Swapping antibody side chains against a bacterial DNA-binding protein

The surface this antibody covered was a patchwork of helices and loops, with arginines and glutamates set among greasier residues. It belonged to a DNA-binding protein from Pseudomonadota, possibly just one domain of it. Every structure and binding outcome here was computed, not measured.

Target: MQATEHSAETRRAVPEPQQFPPLESVTRPTVDTAAAAYYLNRKPQTCRAWACLENGPLRPIRISGRLAWPVSELRRVLGVA

Starting antibody Fv: VH: EVQLLESGGGLVQPGGSLRLSCAASGFTLGNDVLSWVRQAPGKGLEWVSAINVLVDKTYYADSVKGRFTISRDNSKNTLYLQMNSLRAEDTAVYYCAKHNGYGQYWGQGTLVTVSS VL: DIQMTQSPSSLSASVGDRVTITCRASQSVSHYVNWYQQKPGKAPKLLIYAATTLQSGVPSRFSGSGSGTDFTLTISSLQPEDFATYYCQQNLLLFVFTFGQGTKVEIK

Predicted complex (target, then binder):
């Protein structure tokens, strides 16, 4: 019978701070609103308002009811490859 | 309601200068691509210049590089096109246009005539 | 520069005809092609964006197809208000774009 205290500590890793890689290195097809807001240098609520009012620089899609922001469109509006 | 209103067109001699204005209402300049598109009499549409307001970068067609400058004044909510060293082939109706992820808006155009 | 070659330059048609206008890009523009209608003395009006998507308020007789280099605008049954000039336009880069030369659709 072994104590699993080391396992428990390992399993409960501290949540990492929110991190956003350089957009040029993102391989996912979409990102969430927090990431999109970071890349656009705007607040997340601004991006949500854009989606609601349909007046933003790019159009998000919905995946399972959540906003998803196409990386290809983010790159186009920001002028990065 | 989004509206764009061009002004500043007129008759000018070759080599002269003119500044076009595009007054925007119904939105604040901050996250759109704004462009100038021209149409010579009886001819097709030709893209001239654009500014990506989101990242503050400007772009020009080869035919106008070095002669035209696109700019904006956020306090007046207005886009400009400074046109220098004008030539007869610059004679056209100049449209201001706004593009985003959902649609486009165009002004009514302003006529520039470059003639001796 | 990406060049857009539009064909034909003009056509004559009767009300009720099916009209097809083509546009070829000098290199791939993916699905980033718009189609515009312009009537004399007026600014262009967006009909189709992203090659196939109908702009809000545009009649369903207009349709777009294609991707890559070859694109088509089709009017399934021409109406009197459709006599105009039509332009394709690429916007692969959102802020640097080119137009086709235009296609004038005239009454036969």
């Amino acid at each position: 019978m072994q104590a699993t205290e080391h396992s428990a500590e390992t399993r409960r890793a501290v949540p990492e701070p929110q991190q956003f890689p350089p957009l040029e290195s993102v391989t996912r097809p979409t990102v969430d609103t927090a990431a999109a807001a970071y890349y656009l240098n705007r607040k997340p609520q601004t991006c949500r308002a854009w989606a609601c009012l349909e007046n933003g620089p790019l159009r998000p899609i919905r995946i399972s009811g959540r906003l998803a922001w196409p990386v290809s469109e983010l790159r186009r509006v920001l002028g990065v490859a | 309601e989004v509206q764009l209103l061009e002004s500043g067109g007129g008759l000018v001699q070759p080599g002269g200068s003119l500044r076009l204005s595009c007054a925007a209402s119904g939105f604040t300049l901050g996250n759109d691509v704004l462009s100038w598109v021209r149409q010579a009499p009886g001819k097709g549409l030709e893209w001239v210049s654009a500014i990506n307001v989101l990242v503050d970068k400007t772009y020009y067609a080869d035919s106008v590089k070095g002669r035209f400058t696109i700019s904006r004044d956020n306090s007046k909510n207005t886009l400009y096109l400074q046109m220098n060293s004008l030539r007869a082939e610059d004679t056209a109706v100049y449209y201001c246009a706004k593009h985003n992820g959902y649609g486009q808006y165009w002004g009514q155009g302003t006529l520039v005539t470059v003639s001796s | 520069d990406i060049q857009m070659t539009q064909s034909p330059s003009s056509l004559s048609a009767s009300v009720g005809d099916r009209v097809t206008i083509t546009c070829r890009a000098s290199q791939s523009v993916s699905h980033y092609v718009n189609w515009y209608q312009q009537k004399p003395g007026k600014a262009p009006k967006l009909l189709i964006y992203a090659a196939t998507t109908l702009q809000s308020g545009v009649p369903s007789r207009f349709s777009g197809s294609g991707s890559g280099t070859d694109f088509t605008l089709t009017i399934s049954s021409l109406q009197p208000e459709d006599f105009a000039t039509y332009y394709c336009q690429q916007n692969l880069l959102l802020f640097v774009f080119t137009f086709g030369q235009g296609t004038k659709v005239e009454i036969k």

Antibody residues are marked HC (heavy chain) or LC (light chain) and numbered sequentially along each chain; unmarked residues are the target's. Each mutant was built on, and compared with, the best design so far, the incumbent.

Swapping in HC Asn31Ile left predicted binding about level, and the incumbent stayed. In CDR-H1, the asparagine had rested against Trp50. Isoleucine kept that contact and reached Pro57, but HC Gly101 lost its backbone hydrogen bond to Gly56. Gain and loss may have cancelled.

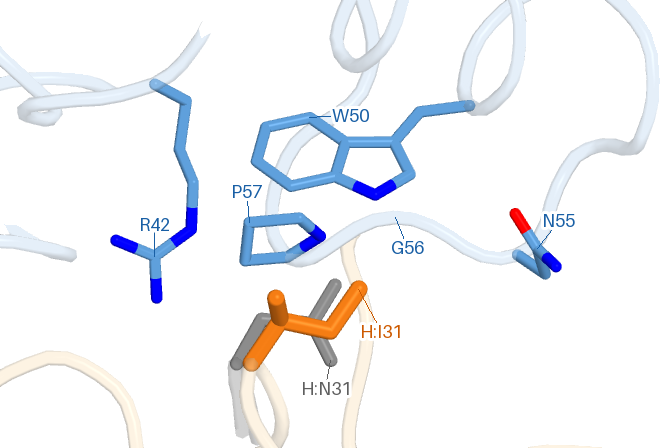
HC Asn31Ile near Arg42, Trp50 and Pro57, with the old side chain gray, the new one orange and target residues blue. Only one of the repeated predictions is pictured each time, with dashes for its possible hydrogen bonds; the text counts only contacts that most of the models share.

HC Asn100Thr greatly stabilized the modelled complex and became the incumbent. This CDR-H3 asparagine had only grazed Gly56 and Pro57, whereas threonine packed against Asn55, and HC Asn31 gained a hydrogen bond to Arg42. The compact, branched side chain may have helped seat the loop.

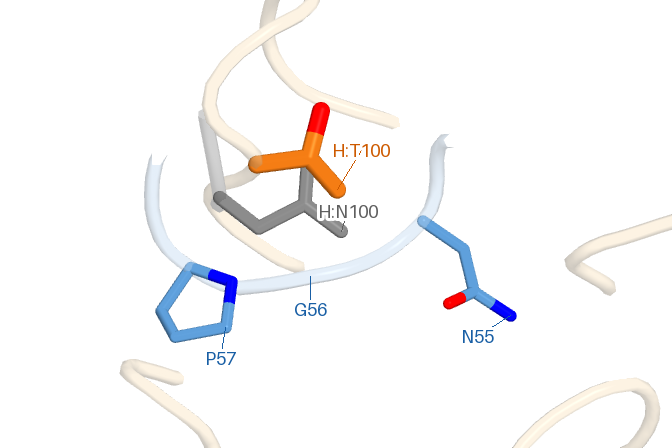
HC Asn100Thr beside Asn55, Gly56 and Pro57.

The mutant bearing HC Val55Leu + HC Tyr102Lys was predicted to engage far less tightly than the incumbent. The valine, in CDR-H2, had touched Leu78, and the tyrosine, in CDR-H3, had lain against Glu54 and Arg59. No reliable binding arrangement emerged, and neither swap could be blamed alone.

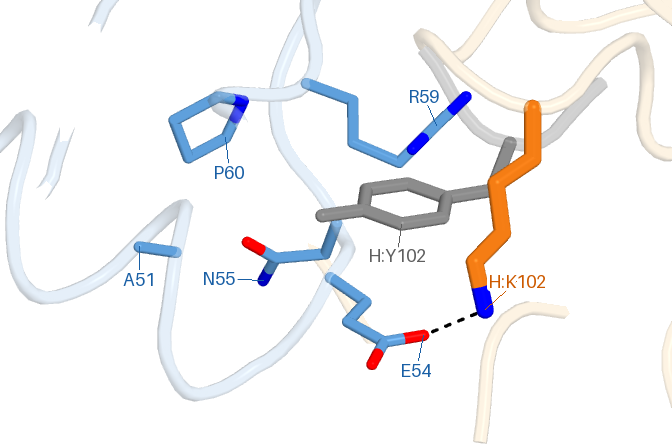
HC Tyr102Lys near Glu54, Asn55 and Arg59.

The computed effect of LC Asn91Asp on binding was strongly unfavorable. This CDR-L3 asparagine had hydrogen-bonded to Arg76 through its backbone. An acid near an arginine sounds attractive, but the mutant could not be placed with confidence, leaving no contacts to explain the loss.

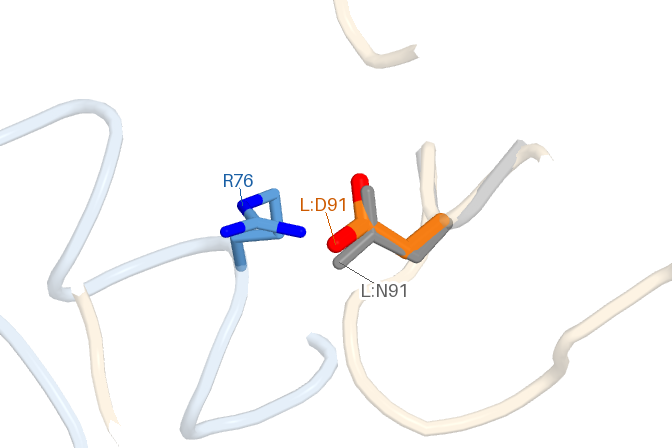
LC Asn91Asp near Arg76, overlaid on the incumbent's pose.

With HC Gly101Met, the antibody ended up a weaker predicted binder. Methionine kept the glycine's backbone bond to Gly56 and added packing on Leu58 and Arg59, while LC Phe95 lost touch with Gly79. Making room for a side chain in this part of CDR-H3 may have disturbed the wider fit.

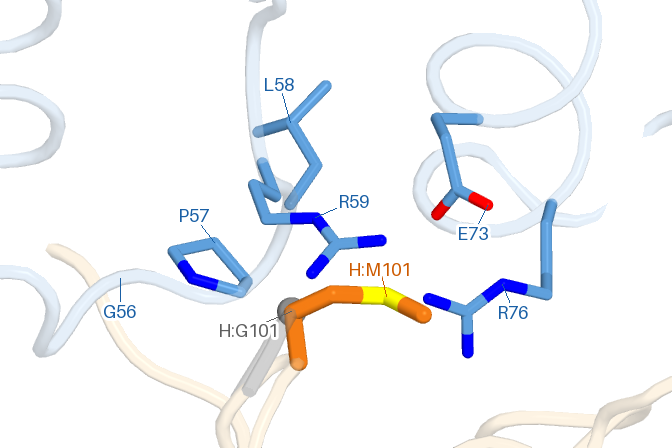
HC Gly101Met near Gly56, Leu58 and Arg59.

LC Leu92Glu severely destabilized the predicted complex. The CDR-L3 leucine had only brushed Arg76, and the glutamate mutant found no convincing pose. So slight a contact did not explain so large a drop; perhaps the leucine supported its own loop.

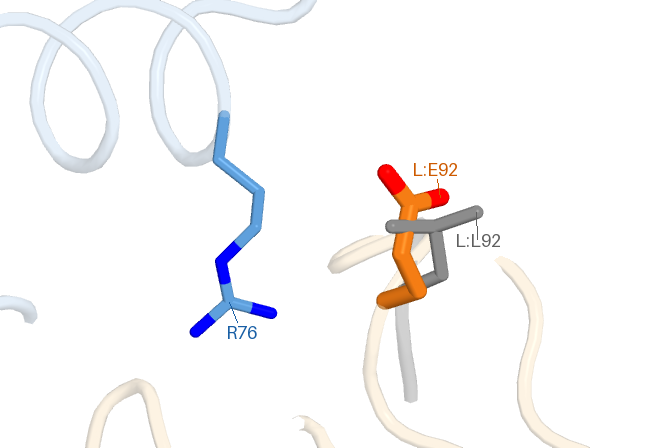
LC Leu92Glu near Arg76, overlaid on the incumbent's pose.

The mutant carrying HC Leu54Phe was expected to bind more tightly, and it took over as incumbent. From CDR-H2, leucine had contacted Trp50, Pro57 and Val77. Phenylalanine kept these and extended to Leu40 and Arg42, while HC His99 gained packing on Pro57. The broad ring probably filled this largely hydrophobic patch more completely.

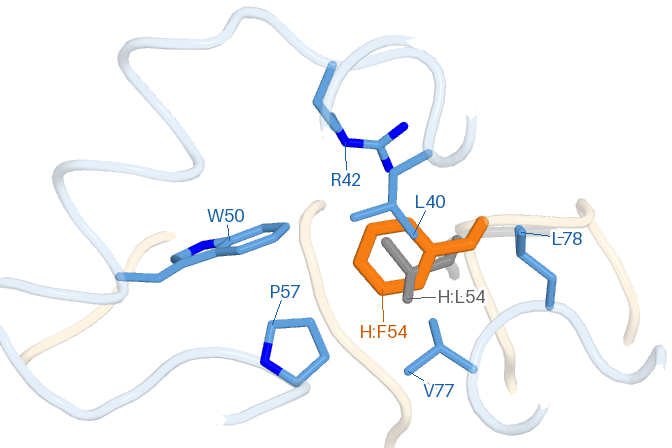
HC Leu54Phe among Leu40, Arg42, Trp50, Pro57 and Val77.

HC Val53Ser + HC Val55Thr had a favorable predicted effect, and both were carried forward. HC Val53 had scarcely reached Arg42, but the serine hydrogen-bonded to it through its backbone. Threonine, shaped much like valine, preserved the contact with Leu78. Small polar residues may suit these flanks of HC Phe54, though the credit could not be divided.

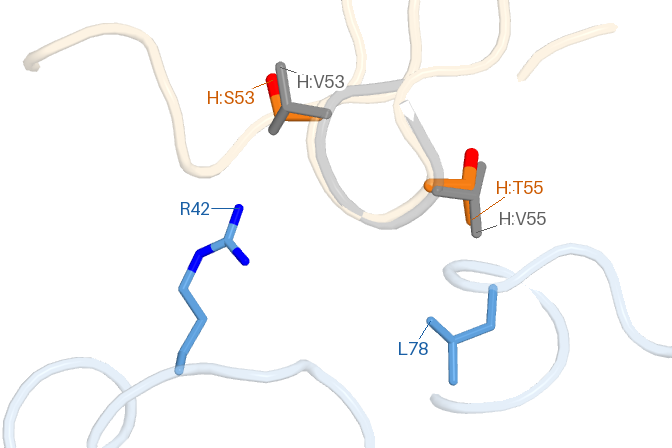
HC Val53Ser + HC Val55Thr with Arg42 and Leu78.

Swapping in HC Asn31Asp gave a far weaker binder in the model. The asparagine had been hydrogen-bonding to Arg42 and packing on Trp50; with aspartate, no dependable pose appeared. Since isoleucine had been tolerated earlier, charge beside the tryptophan was a likelier problem than losing the amide.

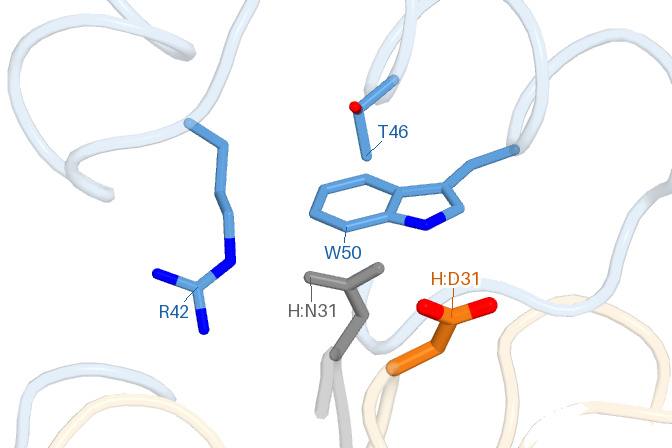
HC Asn31Asp near Arg42, Thr46 and Trp50, overlaid on the incumbent's pose.

HC Tyr102Arg sharply destabilized the computed complex. The tyrosine's packing on Glu54 and Arg59 gave way to an uncertain pose. Arginine could in principle pair with Glu54, but it would also face Arg59 and lack the aromatic ring.

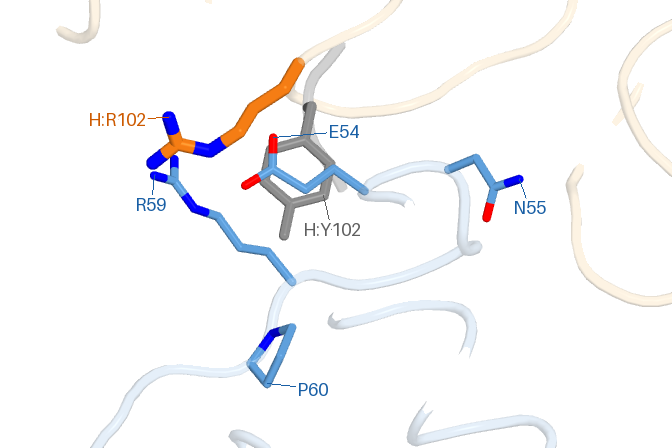
HC Tyr102Arg near Glu54 and Arg59, overlaid on the incumbent's pose.

The antibody bearing HC Gly30Glu was predicted to hold on less tightly than the incumbent. This CDR-H1 position kept its backbone bond to Arg42, and HC Lys98 gained packing on Asn55, so the contacts did not account for the decline. The loop may have relied on glycine's backbone freedom.

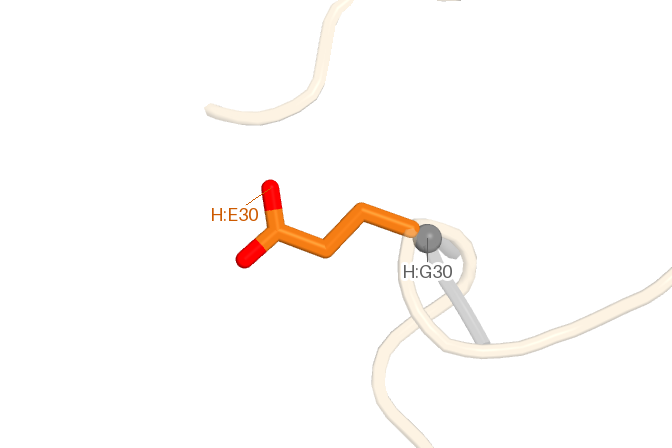
HC Gly30Glu, with no target residue close enough to be drawn.

LC Asn91Asp, tried on the updated incumbent, again had a strongly unfavorable predicted effect. Where asparagine had made its backbone bond to Arg76, the aspartate mutant once more lacked a trustworthy pose. The intervening CDR-H2 swaps had not rescued it.

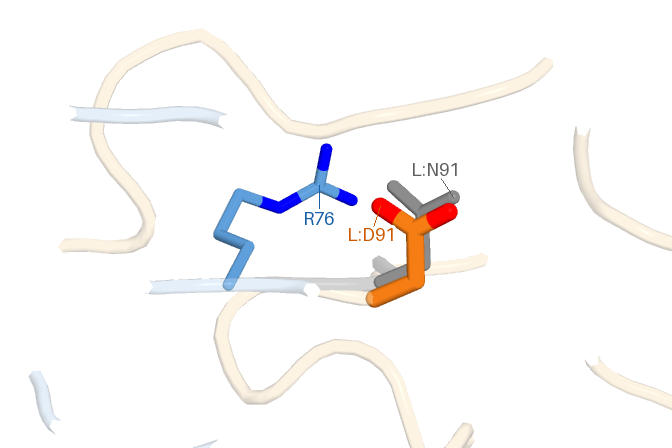
LC Asn91Asp beside Arg76, overlaid on the incumbent's pose.

Swapping in HC Gln104Leu + LC Asn91Asp produced a much weaker predicted binder. Neither residue at HC 104, in CDR-H3, made steady contact with the target. The aspartate kept the backbone bond and formed a salt bridge with Arg76, and new contacts appeared at Asn55 and Arg59. However, LC Leu92 lost its backbone bond to Arg76 and HC Thr100 left Asn55. Even with a salt bridge, this pair fared poorly, as the aspartate had alone.

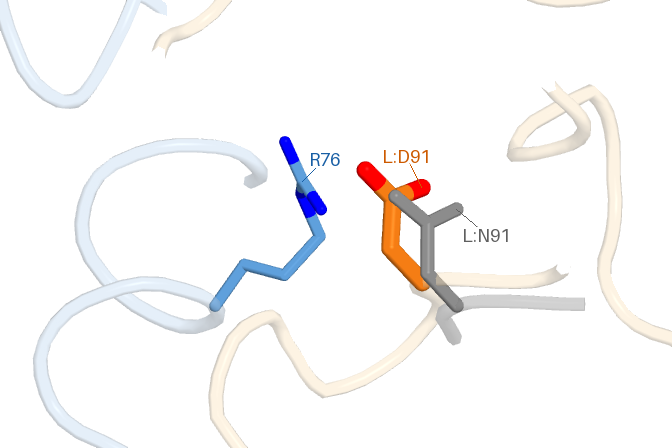
LC Asn91Asp with Arg76.

HC Tyr102Asn left the modelled complex far less stable. No firm pose replaced the tyrosine's contacts with Glu54 and Arg59. A neutral substitute had now fared as badly as a positive one, suggesting that the missing ring mattered more than charge.

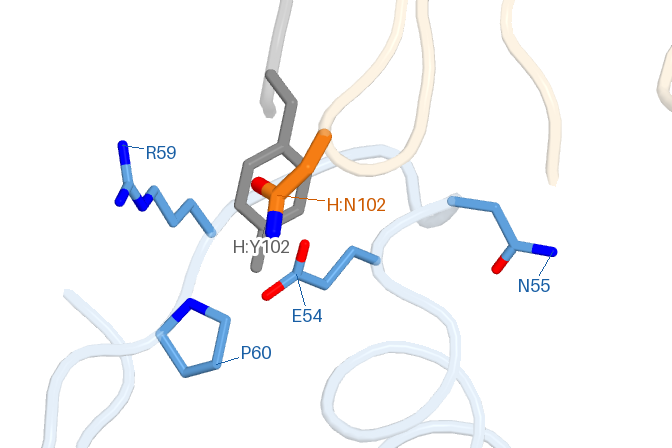
HC Tyr102Asn near Glu54 and Arg59, overlaid on the incumbent's pose.

The mutant with HC Asn31Asp + HC Tyr102Arg was computed to engage much less tightly. It replaced both the asparagine at Arg42 and Trp50 and the tyrosine at Glu54 and Arg59, and its placement was unreliable. Each swap had been costly alone, and their opposite charges brought no rescue.

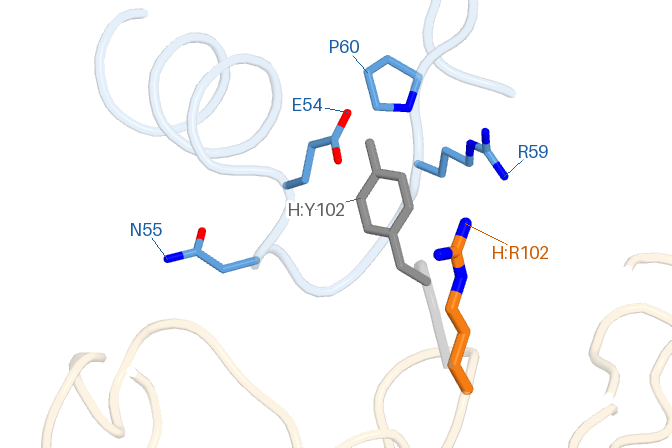
HC Tyr102Arg beside Glu54 and Arg59, overlaid on the incumbent's pose.

The predicted effect of HC Gly101Leu was heavily unfavorable. Leucine packed on Leu58, Arg59 and Glu73, but the backbone bond to Gly56 vanished, as did the contact between HC Thr100 and Asn55. As with methionine, added bulk seemed to buy local packing at the expense of the fit elsewhere.

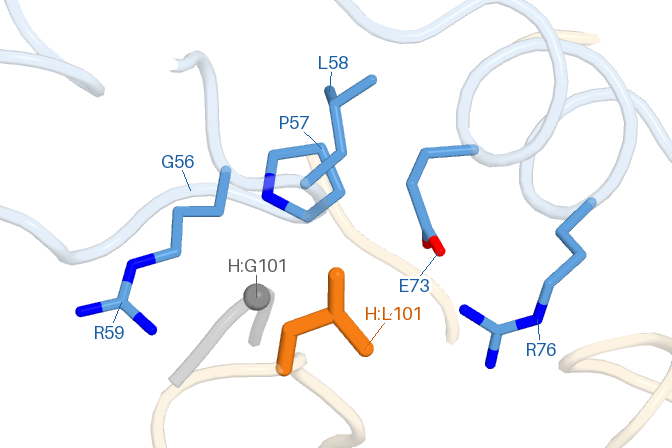
HC Gly101Leu near Gly56, Leu58, Arg59 and Glu73.

With HC Asn52Glu swapped in, predicted binding was far weaker. This CDR-H2 asparagine had hydrogen-bonded to the backbone of Val77, and the mutant had no credible pose. Glutamate is longer and cannot donate a hydrogen bond as an amide does, which may explain the loss.

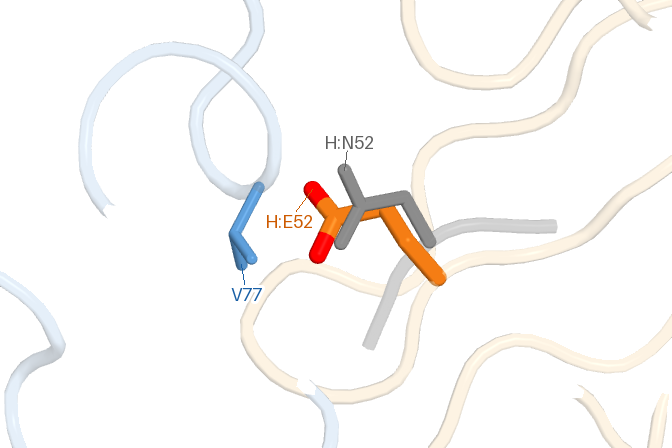
HC Asn52Glu near Val77, overlaid on the incumbent's pose.

The best design therefore carried HC Val53Ser + HC Leu54Phe + HC Val55Thr + HC Asn100Thr. It had a confidently modelled interface and far better predicted binding than the starting antibody.

Final sequence: VH: EVQLLESGGGLVQPGGSLRLSCAASGFTLGNDVLSWVRQAPGKGLEWVSAINSFTDKTYYADSVKGRFTISRDNSKNTLYLQMNSLRAEDTAVYYCAKHTGYGQYWGQGTLVTVSS VL: DIQMTQSPSSLSASVGDRVTITCRASQSVSHYVNWYQQKPGKAPKLLIYAATTLQSGVPSRFSGSGSGTDFTLTISSLQPEDFATYYCQQNLLLFVFTFGQGTKVEIK

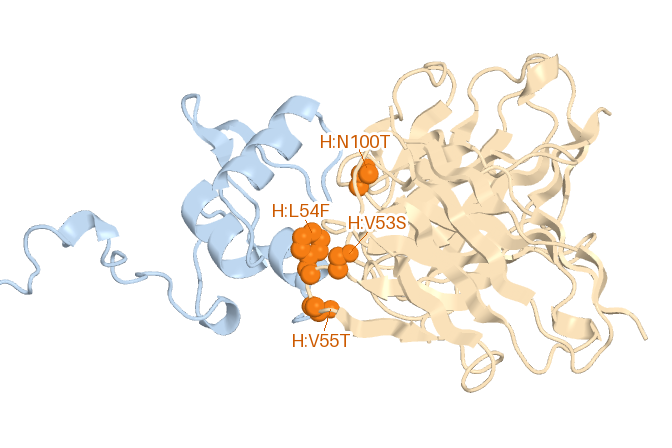
The whole final complex, with the target pale blue, the antibody pale orange and side chains that differ from the start as orange spheres.

For this target, the predictions favored an aromatic ring at HC 54, on the patch around Trp50, Pro57 and Val77, flanked by the serine and threonine that were tested together. Along the Glu54 to Arg59 loop, they favored threonine at HC 100, glycine at HC 101 and tyrosine at HC 102. Arg42 was held by HC Gly30, HC Asn31 and HC Ser53, and the Val77 backbone by HC Asn52. Arg76 took backbone bonds from LC Asn91 and LC Leu92. LC Tyr32 at Glu73, LC Tyr49 at Arg59, and the packing of LC Leu94 and LC Phe95 completed the light-chain side but were never varied.

The predictions argued against bulk at HC 101, against giving up the ring at HC 102, and against acids at HC 30, HC 31, HC 52, LC 91 and LC 92. Despite the arginines on this surface, they favored neutral, well-fitting side chains that preserved the backbone hydrogen bonds.